Changing a nanobody against a GNAT acetyltransferase

The target is a GNAT superfamily N-acetyltransferase from Allobranchiibius.

Target sequence: MLSALTIRESGPNDWRAAGELRWVWDIEDGDAPAYEHDEFVRTFADWIGAQQGTHTCWVAQEGDDIVGMAFLVRTPRPPRPSTGDRWVAEIQSVYVPASHRGRGIGSQLVDTLIERARTAGADRVIVHSRPKSVQVYHRAGFATTPLLMERTP

Starting nanobody, numbered sequentially along the chain: QVQLQESGGGLVQPGGSLRLSCAASGSISTFYRLGWYRQDPGKGRELVALILLSGLRYYAGSVKGRFTISRDNAKNTVYLEMSSLKPEDTAVYYCNAVRLRASSAGNDFWGQGTQVTVSS

Predicted starting complex, target first:
Amino acid sequence: MLSALTIRESGPNDWRAAGELRWVWDIEDGDAPAYEHDEFVRTFADWIGAQQGTHTCWVAQEGDDIVGMAFLVRTPRPPRPSTGDRWVAEIQSVYVPASHRGRGIGSQLVDTLIERARTAGADRVIVHSRPKSVQVYHRAGFATTPLLMERTP
Amino acid sequence: QVQLQESGGGLVQPGGSLRLSCAASGSISTFYRLGWYRQDPGKGRELVALILLSGLRYYAGSVKGRFTISRDNAKNTVYLEMSSLKPEDTAVYYCNAVRLRASSAGNDFWGQGTQVTVSS
């Protein structure tokens, strides 16, 4: 077992690194940044702090380095008389830099968030996968369903 | 902790070439991202070029095909080779390096800049 990799919920000291990961992610995908780097990273860190009621940022840490991130999202749904309050978990924005891929970090992030959602009582966990990530989510136990539908507004 | 020092700026005619260097006070082999930005007076910094730890290189559209970023880990130096320079390239150029660590003090380091002026 490699004891160097830890998946954990982020704290304020992690949020600049998460912002850097998100900023570089667009560049890696071939998208030109529309915002100045320091402005974006600061704004992203502030956003994480402000959105903790629905979005929790999780990080992968190896030694002193942040090497990945993901968001676990809580979406409340109208209560039912049979269950009372209920909610759906969504995994969003899973990212591991190209320099650290192929080492199972993304899978460990996903598996950790699935378990967190389960222990916190989520009705289900959903994800909107990128084409290249579909197999990662299948191996983690996700399946497609014709009952999840989307539409351009 | 890491200090960055730019050099190689100056006055050059349109169509000319310059090579900017950024010397680091420590090893650059572990930085997640190294890059060059530039700034006109009264404006924010504009990304010019990046090189990632993975080896991926990115260039702003305005400089693609004319500028090349490279790194020499043995010399702890980042370079920007600039060719076919235009008056619009006039700016202060800044070297930037980033580590990805949990830190309230931030993960990025900047040099003090070097002036590039393209003028006939």

All structures and effects of sequence changes described here come from computed predictions, not measurements.

1. What happens on changing Ser54 to Glu and Tyr58 to Pro in the nanobody's CDR2, where the serine touches target Ala98 and Ser99 and the tyrosine touches target Ile27 and Pro33? The mutant is a far poorer predicted binder than the starting design, which remains the template, the best design so far. It cannot be placed reliably on the target, so contacts offer no explanation, though proline may distort the backbone.

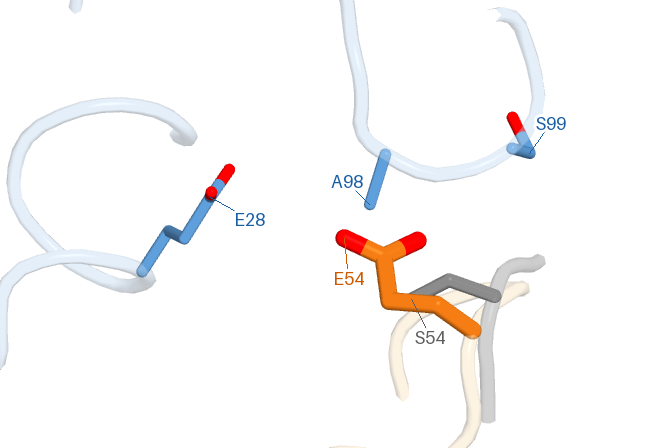
Ser54 to Glu, with the old side chain in gray, the new one in orange, and target Glu28, Ala98 and Ser99 in blue. Here and below, any dashes link polar atoms that lie close in one sampled model; the discussion ignores those that don't recur across predictions.

2. What about Leu52 to Ala and Leu53 to Lys, CDR2 residues that rest on target Val24 and Ser99, respectively? The pair is predicted to diminish binding greatly. Lys53 still meets target Ser99, but Ala52 has no lasting contact, so lost hydrophobic cover over target Val24 is a plausible cause.

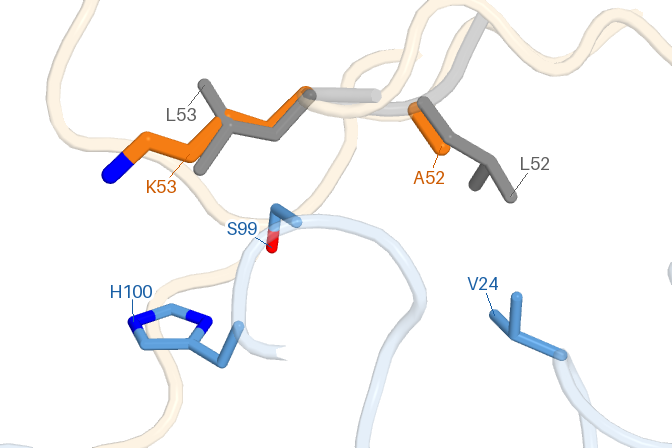
Leu52 to Ala and Leu53 to Lys, with target Val24, Ser99 and His100.

3. How does CDR2 respond to Ser54 to Lys, beside target Ala98 and Ser99, with Leu56 to Pro, against target Glu28? These changes are predicted to impair binding. Both positions keep their partners, while binder Tyr32 loses touch with target Glu20. Either a longer side chain or a stiffer backbone could be shifting the fit.

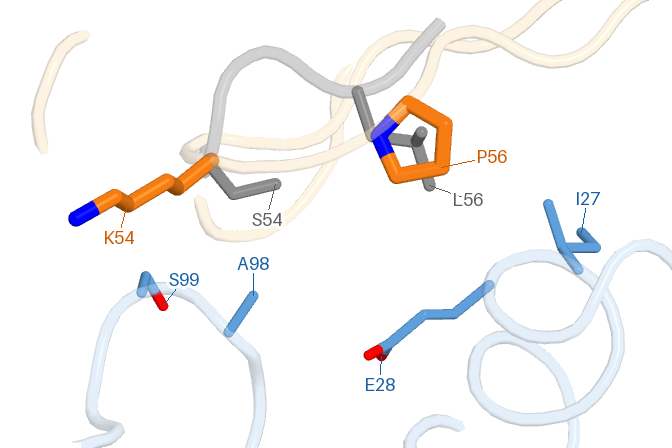
Ser54 to Lys and Leu56 to Pro, with target Ile27, Glu28, Ala98 and Ser99.

4. In CDR3, Ser103 shares a backbone hydrogen bond with target Asn13, and Asp108 lies near target Asp38. What follows from Ser103 to Gly with Asp108 to Ala? This mutant is a better predicted binder and becomes the template. The backbone of Gly103 bonds to target Asp14, and Ala108 makes no consistent contact. Relief of repulsion between the aspartates probably helps, though glycine's flexibility may contribute too.

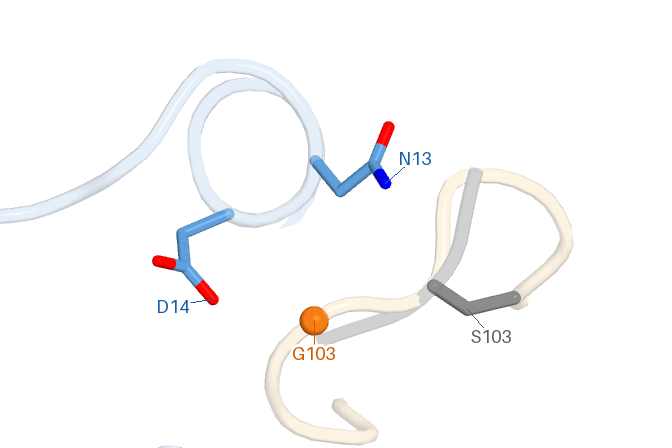
Ser103 to Gly near target Asn13 and Asp14, with the old binder laid onto the new pose.

5. Tyr32 in CDR1 sits against target Glu20, Leu21, Val24 and Pro97, while Leu50 in CDR2 grazes target Trp23 and Ile27. What do Tyr32 to Phe and Leu50 to Ile do? They are predicted to improve binding, and both join the template. Phe32 keeps all those partners except Glu20, and Ile50 makes the same faint contacts as leucine. The largely nonpolar patch may prefer a ring without a hydroxyl, but neither change is tested alone.

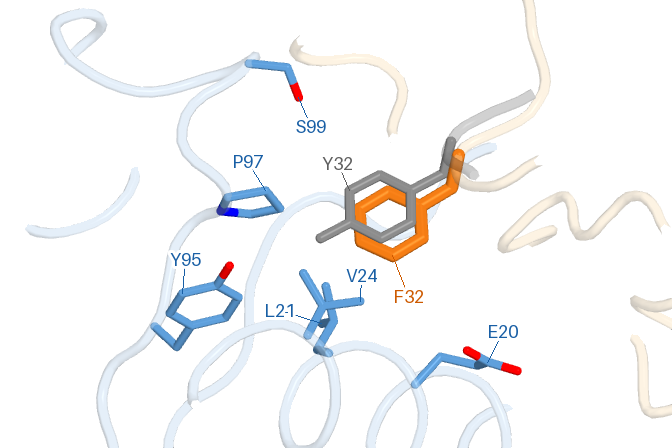
Tyr32 to Phe, with target Glu20, Leu21, Val24 and Pro97.

6. What comes of Leu53 to Arg, next to target Ser99, and Gly103 to Asn, where the backbone bonds to target Asn13 and Asp14? The combination is predicted to be neutral, and the template stays. Arg53 still touches target Ser99, and Asn103 keeps the bond to target Asp14. Neither contact seems to need one particular side chain.

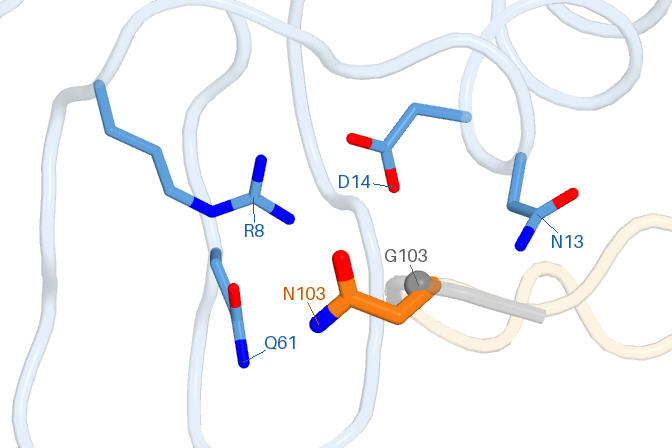
Gly103 to Asn, with target Arg8, Asn13, Asp14 and Gln61.

7. Binder Ile50 brushes target Trp23 and Ile27, and Ala102 in CDR3 nestles against target Gln61 and Ile66, with a backbone bond to Asp64. How do Ile50 to Val and Ala102 to Glu fare? They are predicted to be strongly deleterious. Val50 only grazes target Ile27. Glu102 forms a salt bridge with target Arg8 and a hydrogen bond with Gln61, but approaches target Asp14, which loses its bond to binder Gly103. Repulsion or thinner packing may outweigh these gains and the new contacts of binder Leu100 and Arg101.

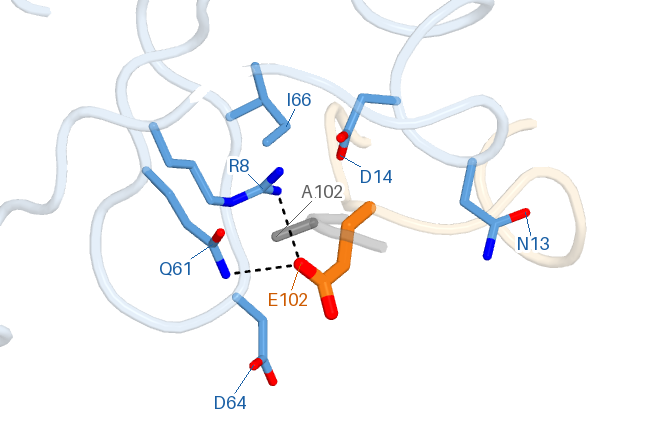
Ala102 to Glu, with target Arg8, Asp14, Gln61, Asp64 and Ile66.

8. What if Ile50 to Phe, at the edge of target Trp23 and Ile27, accompanies Leu100 to Lys, at a CDR3 residue that covers target Ala17, Glu20 and Leu21 and bonds to the backbone of Ile66? The result is a much poorer predicted binder, with no trustworthy placement on the target. Burying a charge at 100 or crowding a ring in at 50 could be responsible, but no contacts are available to decide.

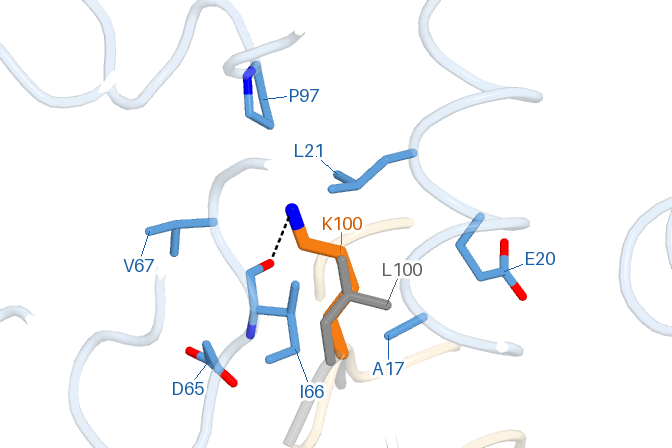
Leu100 to Lys, with target Ala17, Glu20, Leu21 and Ile66.

9. Arg33 in CDR1 forms a salt bridge with target Glu20 and both touches and hydrogen-bonds to His37. What is the effect of Arg33 to His together with Ala102 to Glu, beside target Gln61, Asp64 and Ile66? The pair is predicted to be tolerated, leaving the template unchanged. His33 bonds to target Glu20 and touches Val24, while Glu102 bonds to target Gln61 and Asp64 but still lies near Asp14. Framework Tyr37 and Arg45 engage target Trp23 and Glu36 as binder Leu47, Leu56 and Tyr58 each lose a contact. Either this rearrangement offsets a cost of Glu102, or Val50 was the main liability in mutant 7.

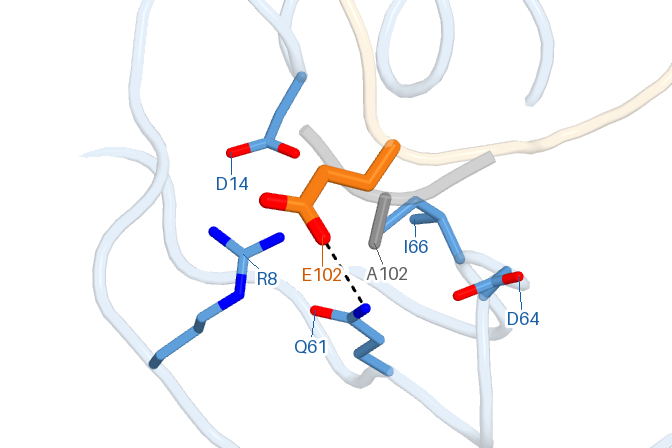
Ala102 to Glu, with target Arg8, Asp14, Gln61, Asp64 and Ile66.

10. What results from Phe32 to Trp, on target Leu21, Val24 and Pro97, plus Ser54 to Asp, on target Ala98 and Ser99? Together they are predicted to be damaging. Both keep their partners and Trp32 also reaches target Glu20, yet binder Arg33, Leu47 and Tyr58 lose packing. The bigger ring or the new charge may nudge the nanobody out of position.

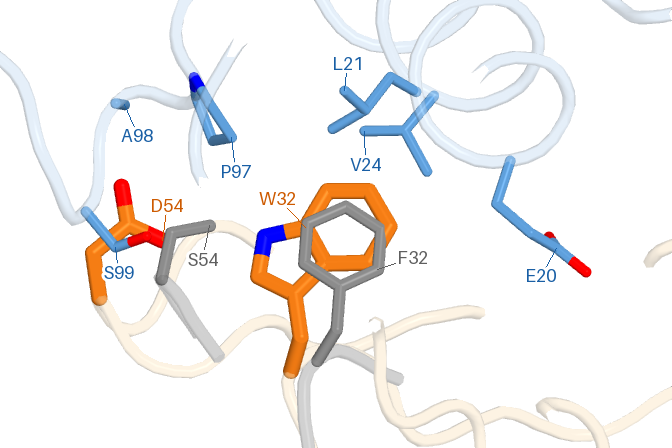
Phe32 to Trp and Ser54 to Asp, with target Glu20, Leu21, Val24, Pro97, Ala98 and Ser99.

11. Binder Leu56 touches target Ile27 and Glu28, and binder Leu100 lies over target Ala17, Glu20 and Leu21. Where do Leu56 to Ile and Leu100 to Val lead? Predicted binding is about the same, so the template stands. Ile56 retains target Glu28, and Val100 preserves the leucine's packing and its backbone bond to target Ile66. Similar aliphatic side chains apparently serve as well.

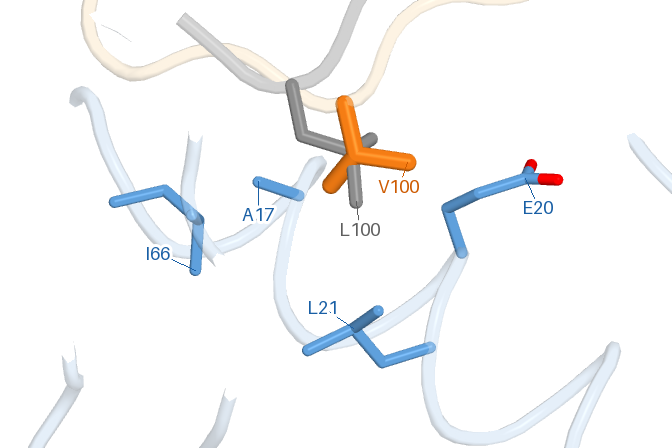
Leu100 to Val, with target Ala17, Glu20, Leu21 and Ile66.

12. How about Ser54 to Phe, by target Ala98 and Ser99, and Gly103 to Arg, where the backbone bonds to target Asn13 and Asp14? This mutant is a poorer predicted binder. Phe54 adds target Pro97 to its contacts. Arg103 keeps the bond to target Asp14 but presses against Arg8, and binder Leu47 leaves target Trp23. Repulsion between the arginines and excess bulk at 54 are both possible causes.

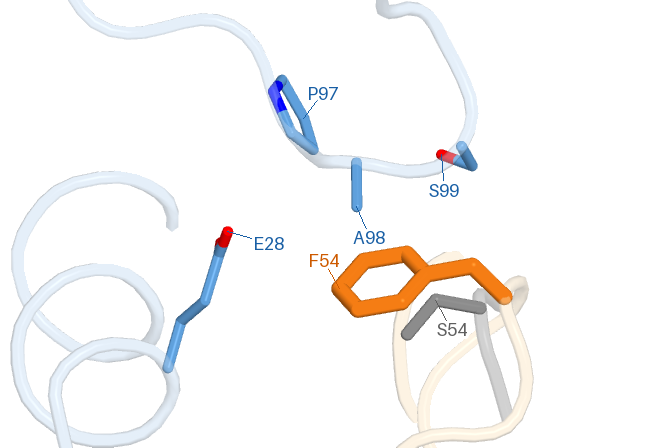
Ser54 to Phe, with target Glu28, Pro97, Ala98 and Ser99.

13. Gly55 in CDR2 has no regular target partner, and Ala105 in CDR3 just reaches target Asn13 and Arg16. What do Gly55 to Asp and Ala105 to Pro bring? They are predicted to be neutral and are not kept. Asp55 also lacks a partner, while Pro105 settles against target Asn13. Both positions seem peripheral.

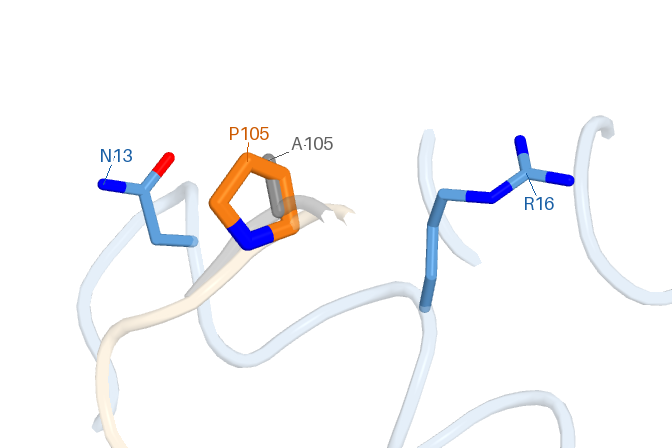
Ala105 to Pro, with target Asn13 and Arg16.

14. What happens with Ala102 to Tyr and Gly103 to Asn, where the alanine meets target Gln61, Asp64 and Ile66 and the glycine bonds to target Asn13 and Asp14? The changes are predicted to impair binding severely. Tyr102 touches only target Asp64, without the backbone bond, and Asn103 skims target Asn13. Binder Arg99 also loses its salt bridge to target Asp65. Since Asn103 is tolerated in mutant 6, the likelier cause is a tyrosine too large for the alanine's niche.

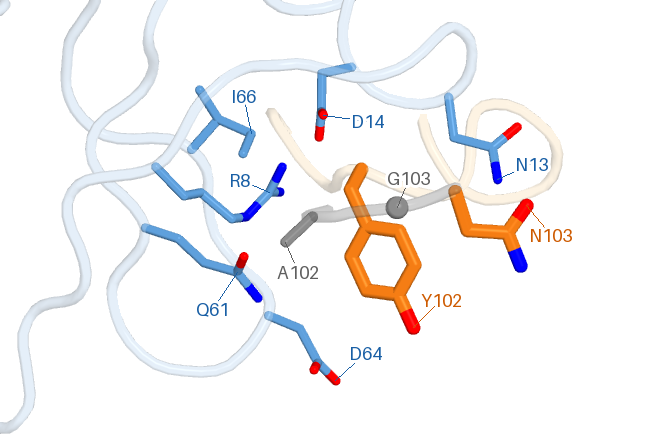
Ala102 to Tyr and Gly103 to Asn, with target Asn13, Asp14, Gln61, Asp64 and Ile66.

15. Binder Phe32 rests on target Leu21, Val24 and Pro97, and Arg99 in CDR3 pairs with target Asp65. How do Phe32 to Leu and Arg99 to Tyr compare? They are predicted to be highly damaging. Leu32 no longer reaches target Leu21, Tyr99 finds no stable partner, and binder Ser54 parts from target Ser99. Reduced nonpolar contact and the missing salt bridge may both matter.

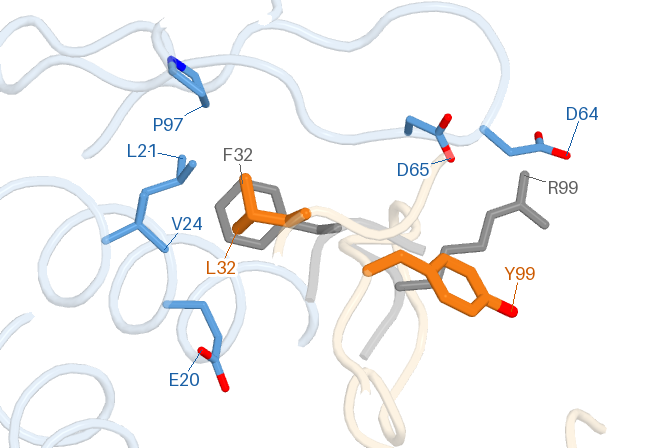
Phe32 to Leu and Arg99 to Tyr, with target Leu21, Val24, Asp65 and Pro97.

16. What of Arg33 to Tyr, replacing the partner of target Glu20 and His37, along with Ala105 to Pro, on the fringe of target Asn13 and Arg16? The pair is predicted to boost binding and enters the template. Tyr33 hydrogen-bonds to target Glu20 and His37 and lies against Trp23 and Val24, while Pro105 meets target Asn13. As in mutant 9, framework Tyr37 and Arg45 gain contacts while binder Leu47, Leu56 and Tyr58 lose some. Because Pro105 also appears in a neutral mutant, the tyrosine probably contributes more, by combining polar bonds with ring packing.

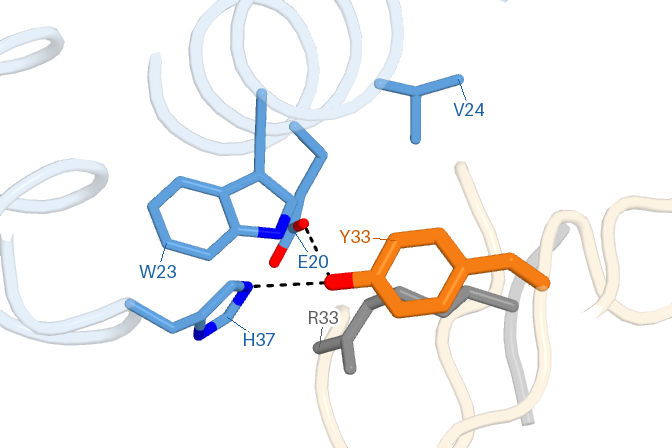
Arg33 to Tyr, with target Glu20, Trp23, Val24 and His37.

17. What follows from Tyr33 to Phe, removing the hydroxyl beside target Glu20 and His37, and Gly103 to Asp, where the backbone bonds to target Asp14? These changes are predicted to be tolerated, without displacing the template. Phe33 loses the hydrogen bonds but stays on target Trp23 and Val24. Asp103 keeps the backbone bond and adds one to target Asn13. Ring packing may be what counts most at 33, unless the new bond hides a loss.

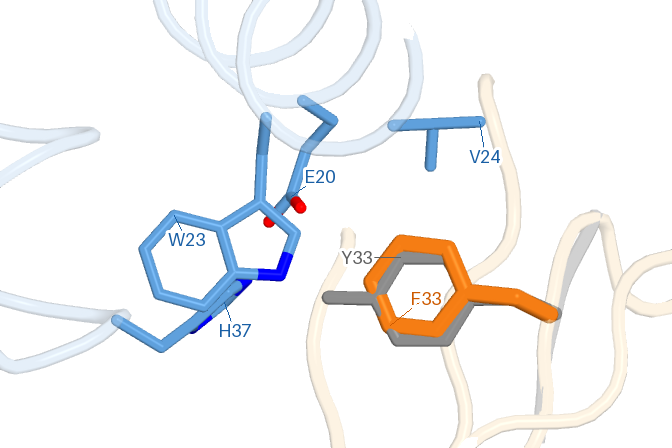
Tyr33 to Phe, with target Glu20, Trp23, Val24 and His37.

18. Binder Ser54 touches target Ala98 and Ser99, and Ser104 in CDR3 shares a backbone bond with target Asn13. What do Ser54 to Thr and Ser104 to Gly do? They are predicted to diminish binding and are dropped. Thr54 touches only target Ser99, Gly104 scarcely reaches target Asn13, and binder Leu53 and Pro105 lose their contacts. Branching at 54 or a looser backbone at 104 may unsettle these neighbors.

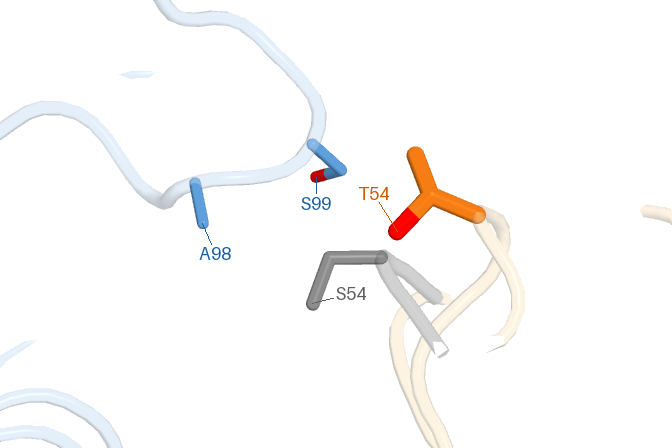
Ser54 to Thr, with target Ala98 and Ser99.

The best design overall is mutant 16, a far better predicted binder than the start, with a confidently modelled interface. It carries Tyr32 to Phe, Arg33 to Tyr, Leu50 to Ile, Ser103 to Gly, Ala105 to Pro and Asp108 to Ala.

Final sequence: QVQLQESGGGLVQPGGSLRLSCAASGSISTFFYLGWYRQDPGKGRELVAIILLSGLRYYAGSVKGRFTISRDNAKNTVYLEMSSLKPEDTAVYYCNAVRLRAGSPGNAFWGQGTQVTVSS

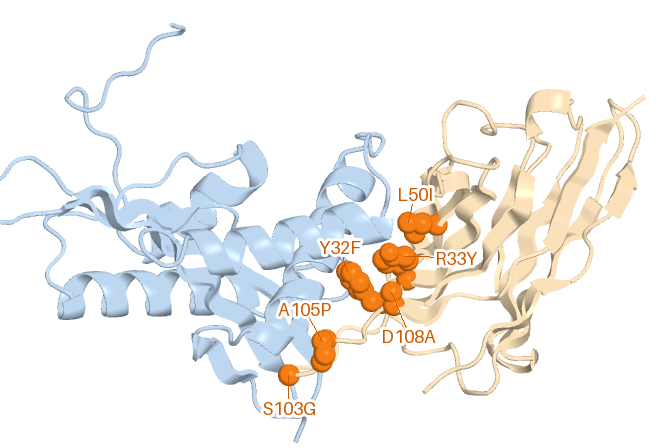
The final complex, with the target in pale blue, the binder in pale orange and the side chains that differ from the start as orange spheres.

What, then, does this target want from a binder? The changes come in pairs, so preferences at single positions are inferences. The predictions favor mostly nonpolar cover over the target helix from Ala17 to Ile27: Phe at binder position 32, Tyr or Phe at 33, Leu at 52, and Leu or Val at 100, with Ile at 50 nearby. Framework Tyr37, Arg45 and Trp110 extend the interface across target Trp23 and Glu36 to Asp38.

In CDR3, they favor Arg99, a small residue at 102, and preserved backbone bonds from 100, 102, 103 and 104 to target Ile66, Asp64, Asp14 and Asn13, respectively. Binder positions 53, 55, 103 and 105 allow some variety, whereas every mutant that replaces Ser54 is a poorer predicted binder. The predictions argue against an acid at 108 near target Asp38, arginine at 103 near target Arg8, lysine at 100, a large ring at 50 or 102, and proline at 56 or 58.